The target is a DNA-binding helix-turn-helix protein from the Terrabacteria group: MDVRNKIKQIRLQSLLSQQDFAKQINVSFCTVNRWENGKAIPNYKALSNIKDFCKKRGIAFDVDIIHVEESK

The starting binder is a nanobody: QVQLVESGGGLVQPGGSLRLSCAASGFTFSDYMMNWVRQPPGKGLEWVSGITDDGKKKVYADSVEGRFTIIRDNDKKMVYLQMTSLKTEDTAVYYCAKDSDADGGGGVDLEYHEGQGTQVTVSS

Modelled complex:
């Protein structure tokens, strides 16, 4: 499933508007709107915030973002 | 105008290696985190990897961690994805993309992308 469609499903499952969802995951309304309209996908920080949101609500979120590597 | 042009894809056997390249122009390359995203056949876009503007932090999806390495060269305005130990599930069109300017970030920008991506096919 496209990650953008997964995020829309999570928002609708939570009964949130794009604006209210954006507030919950600390991004702008425009950012959520751009994701859902295919203009962007979430970056790694936004995906991390969405994962935390899902964890708090007991929603399954299986997008792979886990490893951070510091480079010299 | 932002332009991102991907290259280096091809047909490889499982366990093989490829190095993808992305040439950037039309923006201040060194100000932006850069990303690789991919679209497997008949499926949606997946984020693969990202690298911060100064190159000091690299992040990877679990499915590629330990096998792929993202590299940037700010002087040449290039991003690379070194892929090793390739698997059939890595088959996809690969795109490079910059993070968005909009409202404090949070997006990988797809709107101003000129390139058609580069096809990676991993098949016996």
């Amino acid at each position: 499933m496209d990650v953008r469609n997964k995020i829309k499903q999570i928002r609708l499952q939570s009964l949130l508007s794009q604006q209210d969802f954006a507030k919950q995951i600390n991004v702008s309304f425009c950012t959520v709107n751009r994701w859902e309209n295919g203009k962007a996908i979430p970056n790694y920080k936004a995906l991390s915030n969405i994962k935390d949101f899902c964890k708090k609500r007991g929603i399954a979120f299986d997008v792979d973002i886990i490893h951070v590597e510091e480079s010299k | 105008q932002v332009q991102l042009v991907e290259s280096g894809g091809g047909l490889v056997q499982p366990g093989g290696s490829l190095r993808l390249s992305c040439a950037a122009s039309g923006f201040t390359f060194s100000d932006y985190m850069m990303n690789w995203v991919r679209q497997p056949p008949g499926k949606g876009l997946e984020w693969v990897s990202g690298i911060t503007d100064d190159g000091k932090k690299k992040v990877y999806a679990d499915s590629v961690e330990g096998r792929f390495t993202i590299i940037r060269d700010n002087d040449k305005k290039m991003v690379y994805l070194q892929m090793t130990s390739l698997k059939t599930e890595d088959t996809a069109v690969y795109y490079c993309a910059k993070d968005s300017d909009a409202d404090g970030g949070g997006g990988v920008d797809l709107e101003y992308h000129e390139g058609q991506g580069t096809q990676v096919t991993v098949s016996s």

Residues are numbered sequentially along each chain, without an antibody numbering scheme. The nanobody's long CDR3 loop lies along the target's Lys39 to Asn43, pairing backbone with backbone, while the loop's Asp109 and Glu111 form salt bridges to target Arg34. Nearby, the binder's Met33, Trp47 and Val59 gather around target Tyr44. Every structure and effect on binding described here comes from computation, with nothing measured at the bench.

The first variant mutates Lys56 to Ser, Ala102 to Asp and Val108 to Ile, and ties with the starting design. Ile108 keeps the backbone hydrogen bond to target Ile41 and extends its contacts to target Pro42. Asp102 gains a hydrogen bond to target Thr31, while Ser56 makes no lasting contact. The starting design remains the current lead.

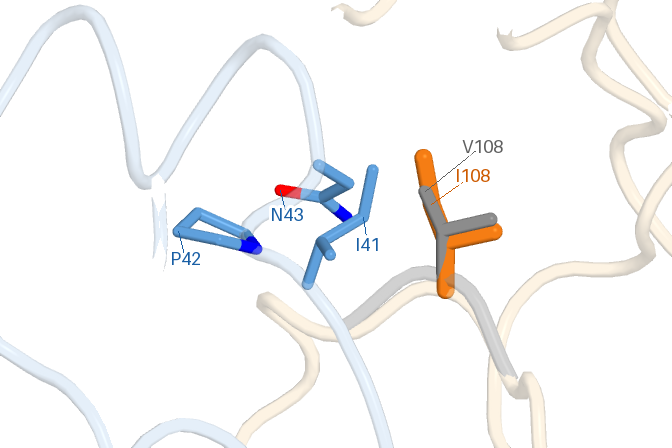
Val108 to Ile beside target Ile41, Pro42 and Asn43, with the old side chain gray, the new one orange and target residues blue. Dashes in these pictures mark polar contacts in a single prediction; only those that persist from model to model count as bonds in the text.

Ala102 to Arg, Gly107 to Asn and Leu110 to Lys together underperform in silico. The variant cannot be placed reliably, so its contacts are unknown. In the current lead, Ala102 sits near target Arg34 and Leu110 rests on target Lys39, so the new positive charges may be repelled.

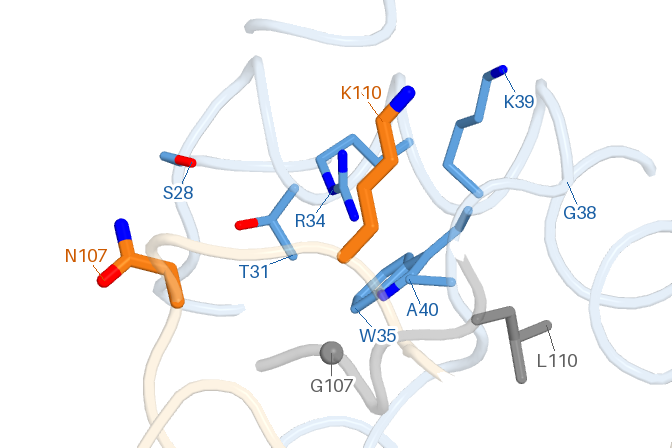
Gly107 to Asn and Leu110 to Lys, overlaid on the current lead's pose near target Arg34, Trp35 and Lys39.

Pairing Asp103 to Arg with Val108 to Leu also underperforms, leaving the binding geometry uncertain. Asp103 originally touches target Ser28, and Val108 fits against target Ile41 and Asn43. Either the reversed charge or leucine's different branching could unsettle the loop.

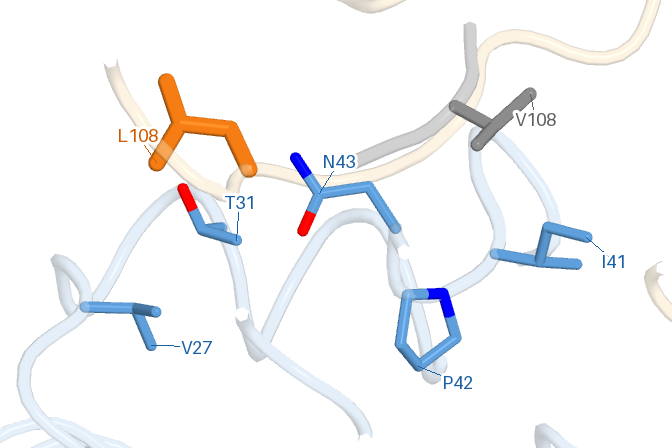
Val108 to Leu, overlaid on the current lead's pose beside target Ile41, Pro42 and Asn43.

Next come Met33 to Leu, Gly106 to Asn and Asp109 to Ser, which underperform the current lead. No dependable complex emerges. Serine cannot reproduce Asp109's salt bridge to target Arg34, but the other mutations also alter interface residues, one against target Tyr44 and one bonded to target Trp35 and Asn43.

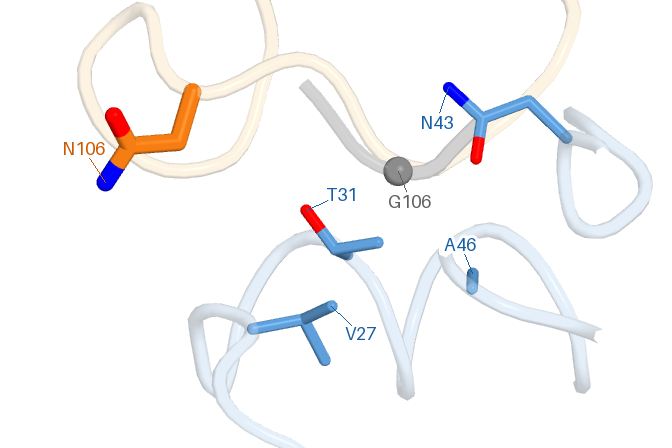
Gly106 to Asn, superimposed on the current lead's pose near target Thr31 and Asn43.

With Val59 to Tyr and Ala102 to Asp, predicted binding is about unchanged. Tyr59 adds a hydrogen bond to target Tyr44 and reaches target Val68, while Asp102 engages target Thr31 and Arg34. These polar gains may only repay the cost of shedding water, and neither mutation is kept.

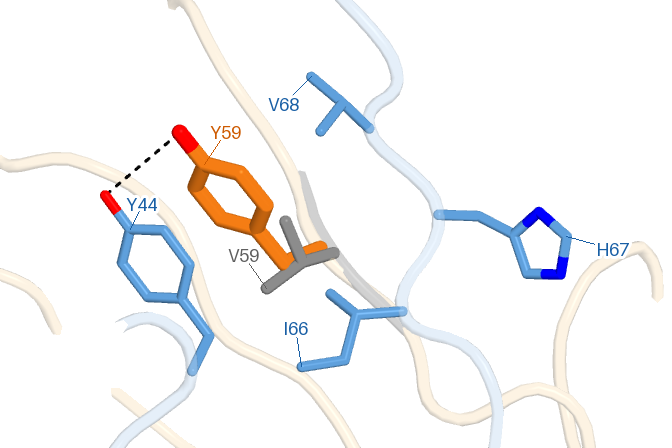
Val59 to Tyr among target Tyr44, Ile66, His67 and Val68.

Val59 to Gly plus Glu111 to Gly underperforms by a wide margin, with no trustworthy placement. The mutations remove a side chain resting on target Tyr44 and another bridging to target Arg34. The added backbone flexibility may compound those losses.

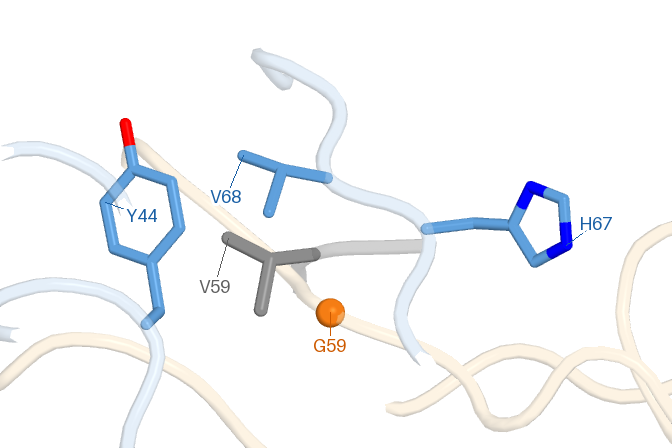
Val59 to Gly beside target Tyr44, His67 and Val68.

A variant carrying Lys57 to Glu, Ala102 to Glu and Val108 to Trp also underperforms heavily. Its pose is unresolved, but tryptophan is plausibly too bulky for valine's place against target Ile41 and Asn43. Glu57 would also bring negative charge toward target Glu69 and Glu70.

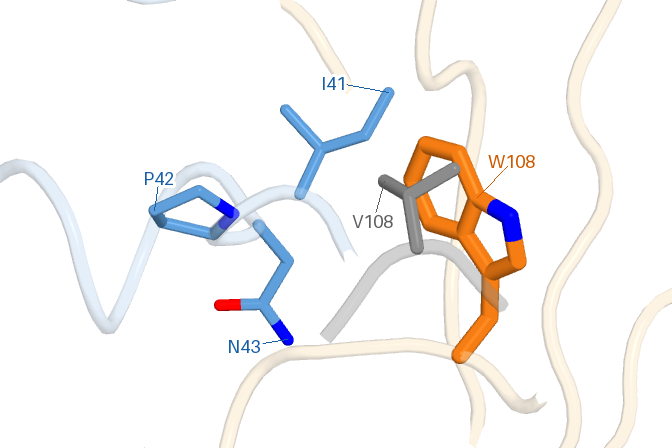
Val108 to Trp with target Ile41, Pro42 and Asn43.

Mutating Asp99 to His, Asp109 to Gln and Leu110 to Met makes the design underperform severely in silico. Without a reliable structure, the old contacts are the only clues: Asp99 hydrogen-bonds to target Asn43, Asp109 pairs with target Arg34, and Leu110 lies on target Lys39 and Ala40. Disturbing any of them could contribute.

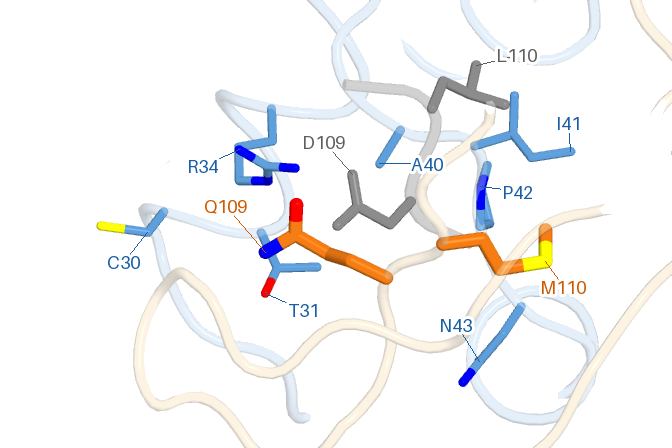
Leu110 to Met and Asp109 to Gln, overlaid on the current lead's pose near target Arg34, Ala40 and Ile41.

Lys56 to Ala with Ala102 to Ile comes out level with the current lead and is set aside. Ala56 makes a backbone hydrogen bond to target Ser71, and Ile102 leans on target Arg34. Both positions previously only graze the target, which may explain their tolerance.

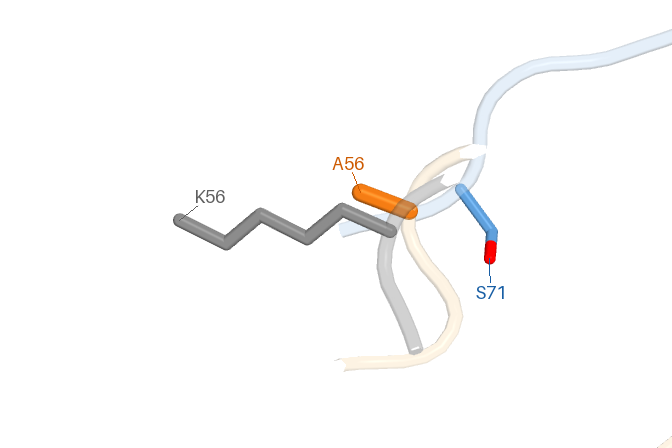
Lys56 to Ala beside target Ser71.

Another tie follows from Lys56 to Ser and Lys57 to Val. Ser56 also bonds to the backbone of target Ser71, and Val57 merely brushes target Val68 to Glu70. The two lysine charges seem dispensable, but the current lead stays in place.

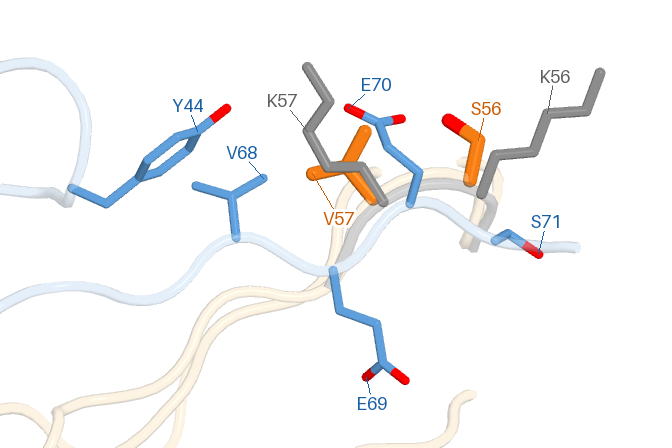
Lys57 to Val and Lys56 to Ser along target Val68 to Ser71.

Gly107 to Ser, Val108 to Ile and Leu110 to Phe together outperform the starting design in silico and become the current lead. Ser107 hydrogen-bonds to target Trp35, which loses its bond to the binder's Gly106. Ile108 again reaches target Pro42, and Asp103 gains a salt bridge to target Arg34. Phe110 sits more loosely than leucine, giving up the backbone bond to target Lys39. Since Ile108 appeared in an earlier tie, serine is a tempting explanation, though its effect is not isolated.

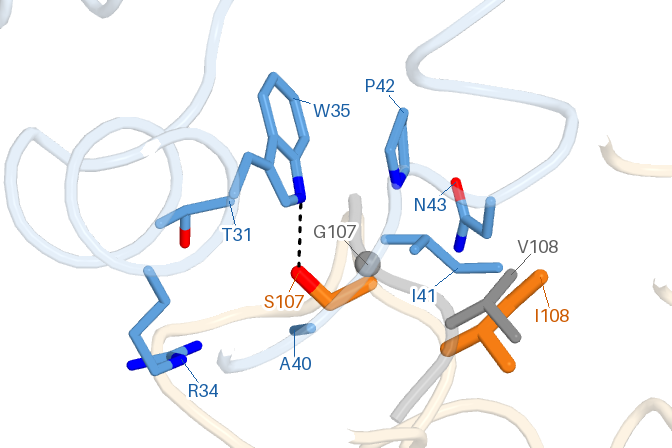
Val108 to Ile and Gly107 to Ser with target Trp35, Ile41, Pro42 and Asn43.

Against this new lead, Ile108 to Ala, Phe110 to Tyr and Tyr112 to His underperform sharply, and no clear binding mode appears. Alanine would surrender much of isoleucine's contact with target Ile41, Pro42 and Asn43. That is a likely cost, since the other two positions have little contact to lose.

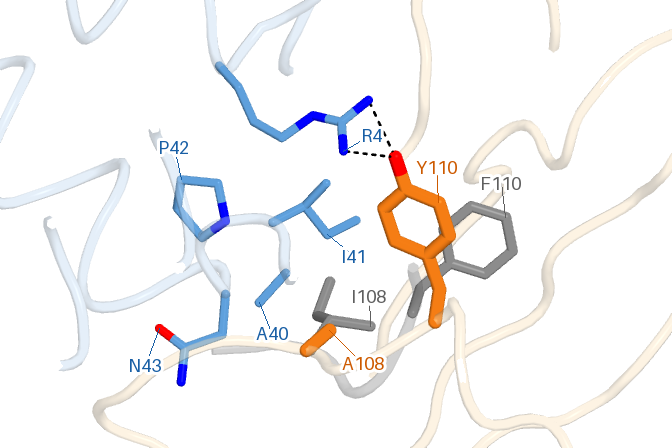
Ile108 to Ala and Phe110 to Tyr near target Arg4, Ile41 and Pro42.

The pair Lys56 to Phe and Tyr112 to Asp outperforms the current lead and is carried forward. Direct contacts do not explain why: position 56 keeps its backbone bond to target Ser71, and position 112 has no stable partner before or after. Elsewhere, the binder's Leu45 bonds to target Asp2 and Phe110 settles against target Ile41.

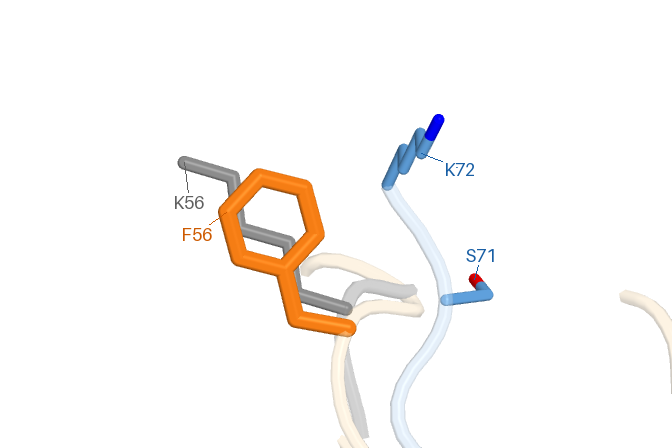
Lys56 to Phe beside target Ser71 and Lys72.

Gly106 to Ser combined with Ser107 to Leu underperforms greatly. Ser106 preserves the backbone bond to target Asn43, but Leu107 trades the hydrogen bond to target Trp35 for contact with target Thr31. A large nonpolar side chain seems poorly suited to a spot where a small hydroxyl finds a partner.

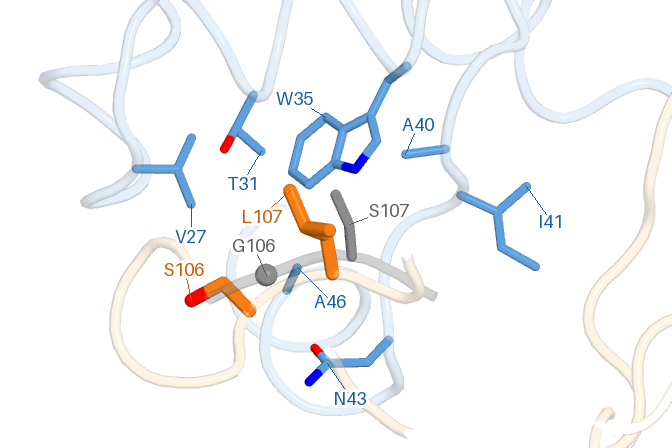
Ser107 to Leu and Gly106 to Ser among target Thr31, Trp35 and Asn43.

Two reversions, Phe56 to Lys and Phe110 to Leu, underperform in silico. Lys56 still bonds to target Ser71 and Leu110 still touches target Ile41, although Leu45 loses its bond to target Asp2. At least one phenylalanine appears useful, for reasons the local contacts leave unclear.

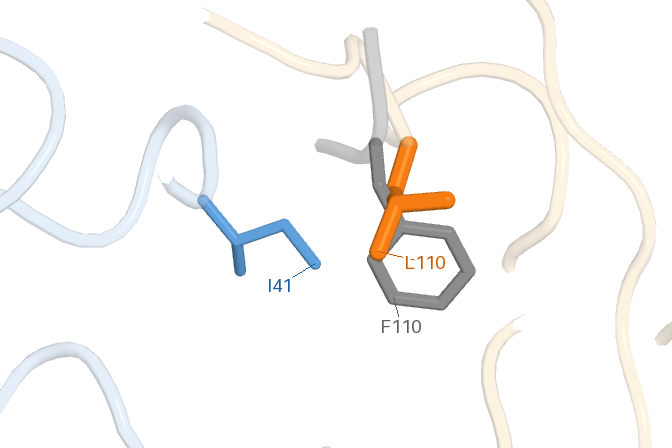
Phe110 to Leu next to target Ile41.

With Gly105 to Leu and Ser107 to Ala, the design again underperforms. Leu105 only skims target Val27 and Lys45. Ala107 lacks the hydroxyl that bonds to target Trp35, and although the backbone of Gly106 picks up that partner, it may be an incomplete substitute.

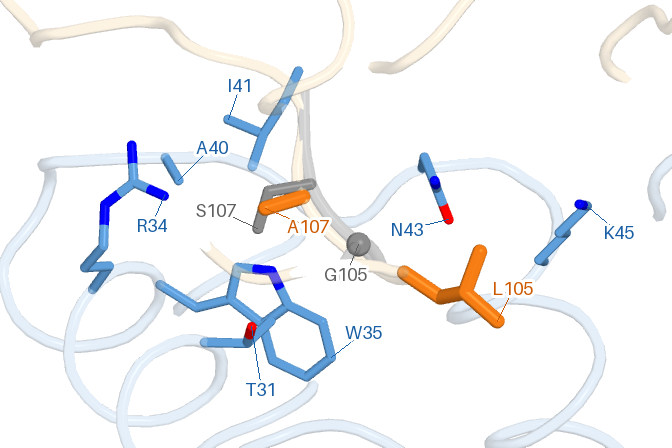
Ser107 to Ala and Gly105 to Leu near target Thr31, Trp35 and Lys45.

Thr52 to Lys with Gly106 to Ser outperforms the current lead and replaces it. Ser106 retains the backbone bond to target Asn43, Gly105 gains a bond to the same residue, and Val59 reaches target Ile65, while Phe110 loosens from target Ile41. Lys52 lands near the like-charged target Lys45, which offers no obvious benefit. Ser106 is evidently tolerated, pointing to Leu107 as the likelier problem in the earlier pairing.

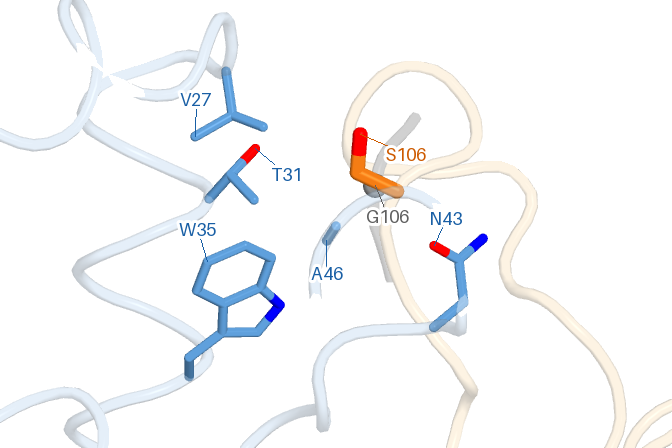
Gly106 to Ser with target Thr31, Trp35 and Asn43.

Lys58 to Trp and Val59 to Glu underperform by a large margin. Trp58 spreads across target Val68 to Glu70 but forfeits lysine's salt bridge to Glu70. Glu59 gains a hydrogen bond to target His67, yet puts a charge against target Tyr44 and Ile65. The lost ion pair and a partly buried carboxylate could outweigh the new contacts.

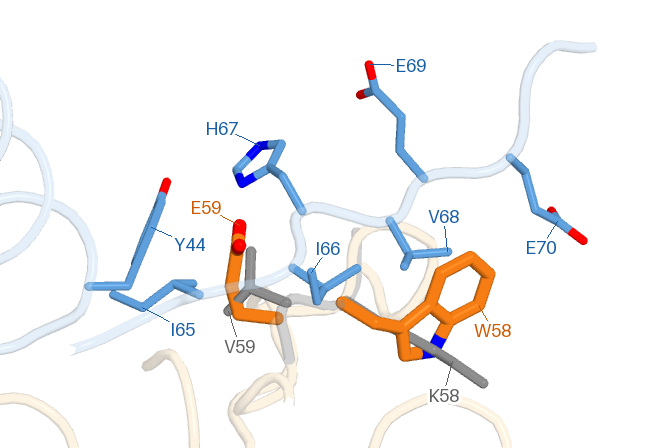
Lys58 to Trp and Val59 to Glu beside target Tyr44, Ile65, His67 and Glu70.

Ile108 to Arg plus Phe110 to Tyr strongly underperforms, and the complex cannot be modelled with confidence. Arginine would put a long, charged chain where isoleucine fits against target Ile41. Tyr110 also accompanied the Ala108 loss, however, so it may share the blame.

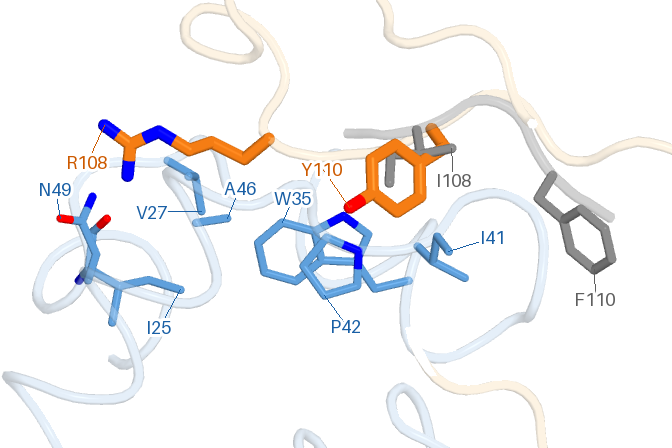
Ile108 to Arg and Phe110 to Tyr, overlaid on the current lead's pose near target Trp35, Ile41 and Pro42.

The best design overall far outperforms the start in silico, with a confidently predicted interface: QVQLVESGGGLVQPGGSLRLSCAASGFTFSDYMMNWVRQPPGKGLEWVSGIKDDGFKKVYADSVEGRFTIIRDNDKKMVYLQMTSLKTEDTAVYYCAKDSDADGGSSIDFEDHEGQGTQVTVSS

It carries Thr52 to Lys, Lys56 to Phe, Gly106 to Ser, Gly107 to Ser, Val108 to Ile, Leu110 to Phe and Tyr112 to Asp. In this complex, Phe56 lies against target Lys72 and Asp112 forms a salt bridge with target Arg4.

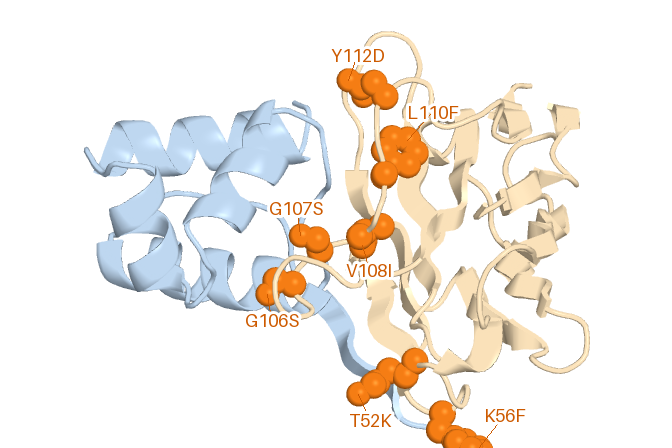
The final complex, with the target pale blue, the binder pale orange and side chains that differ from the start as orange spheres.

The predictions favor a binder whose CDR3 backbone pairs with target Ile41 and Asn43, with a small residue at 106, serine at 107 for target Trp35, and a compact, branched hydrophobe such as isoleucine at 108. Aspartates at 99, 103 and 112 suit target Asn43, Arg34 and Arg4, respectively. Outside the loop, they favor nonpolar contact with target Tyr44 from positions 33, 47 and 59, and a lysine at 58 facing target Glu70. Phenylalanines at 56 and 110 are preferred as a pair. The choices to avoid, all inferred from combined mutations, are bulk at 107, tiny, oversized or charged residues at 108, glycine or glutamate at 59, and added positive charge or lost acids near target Arg34.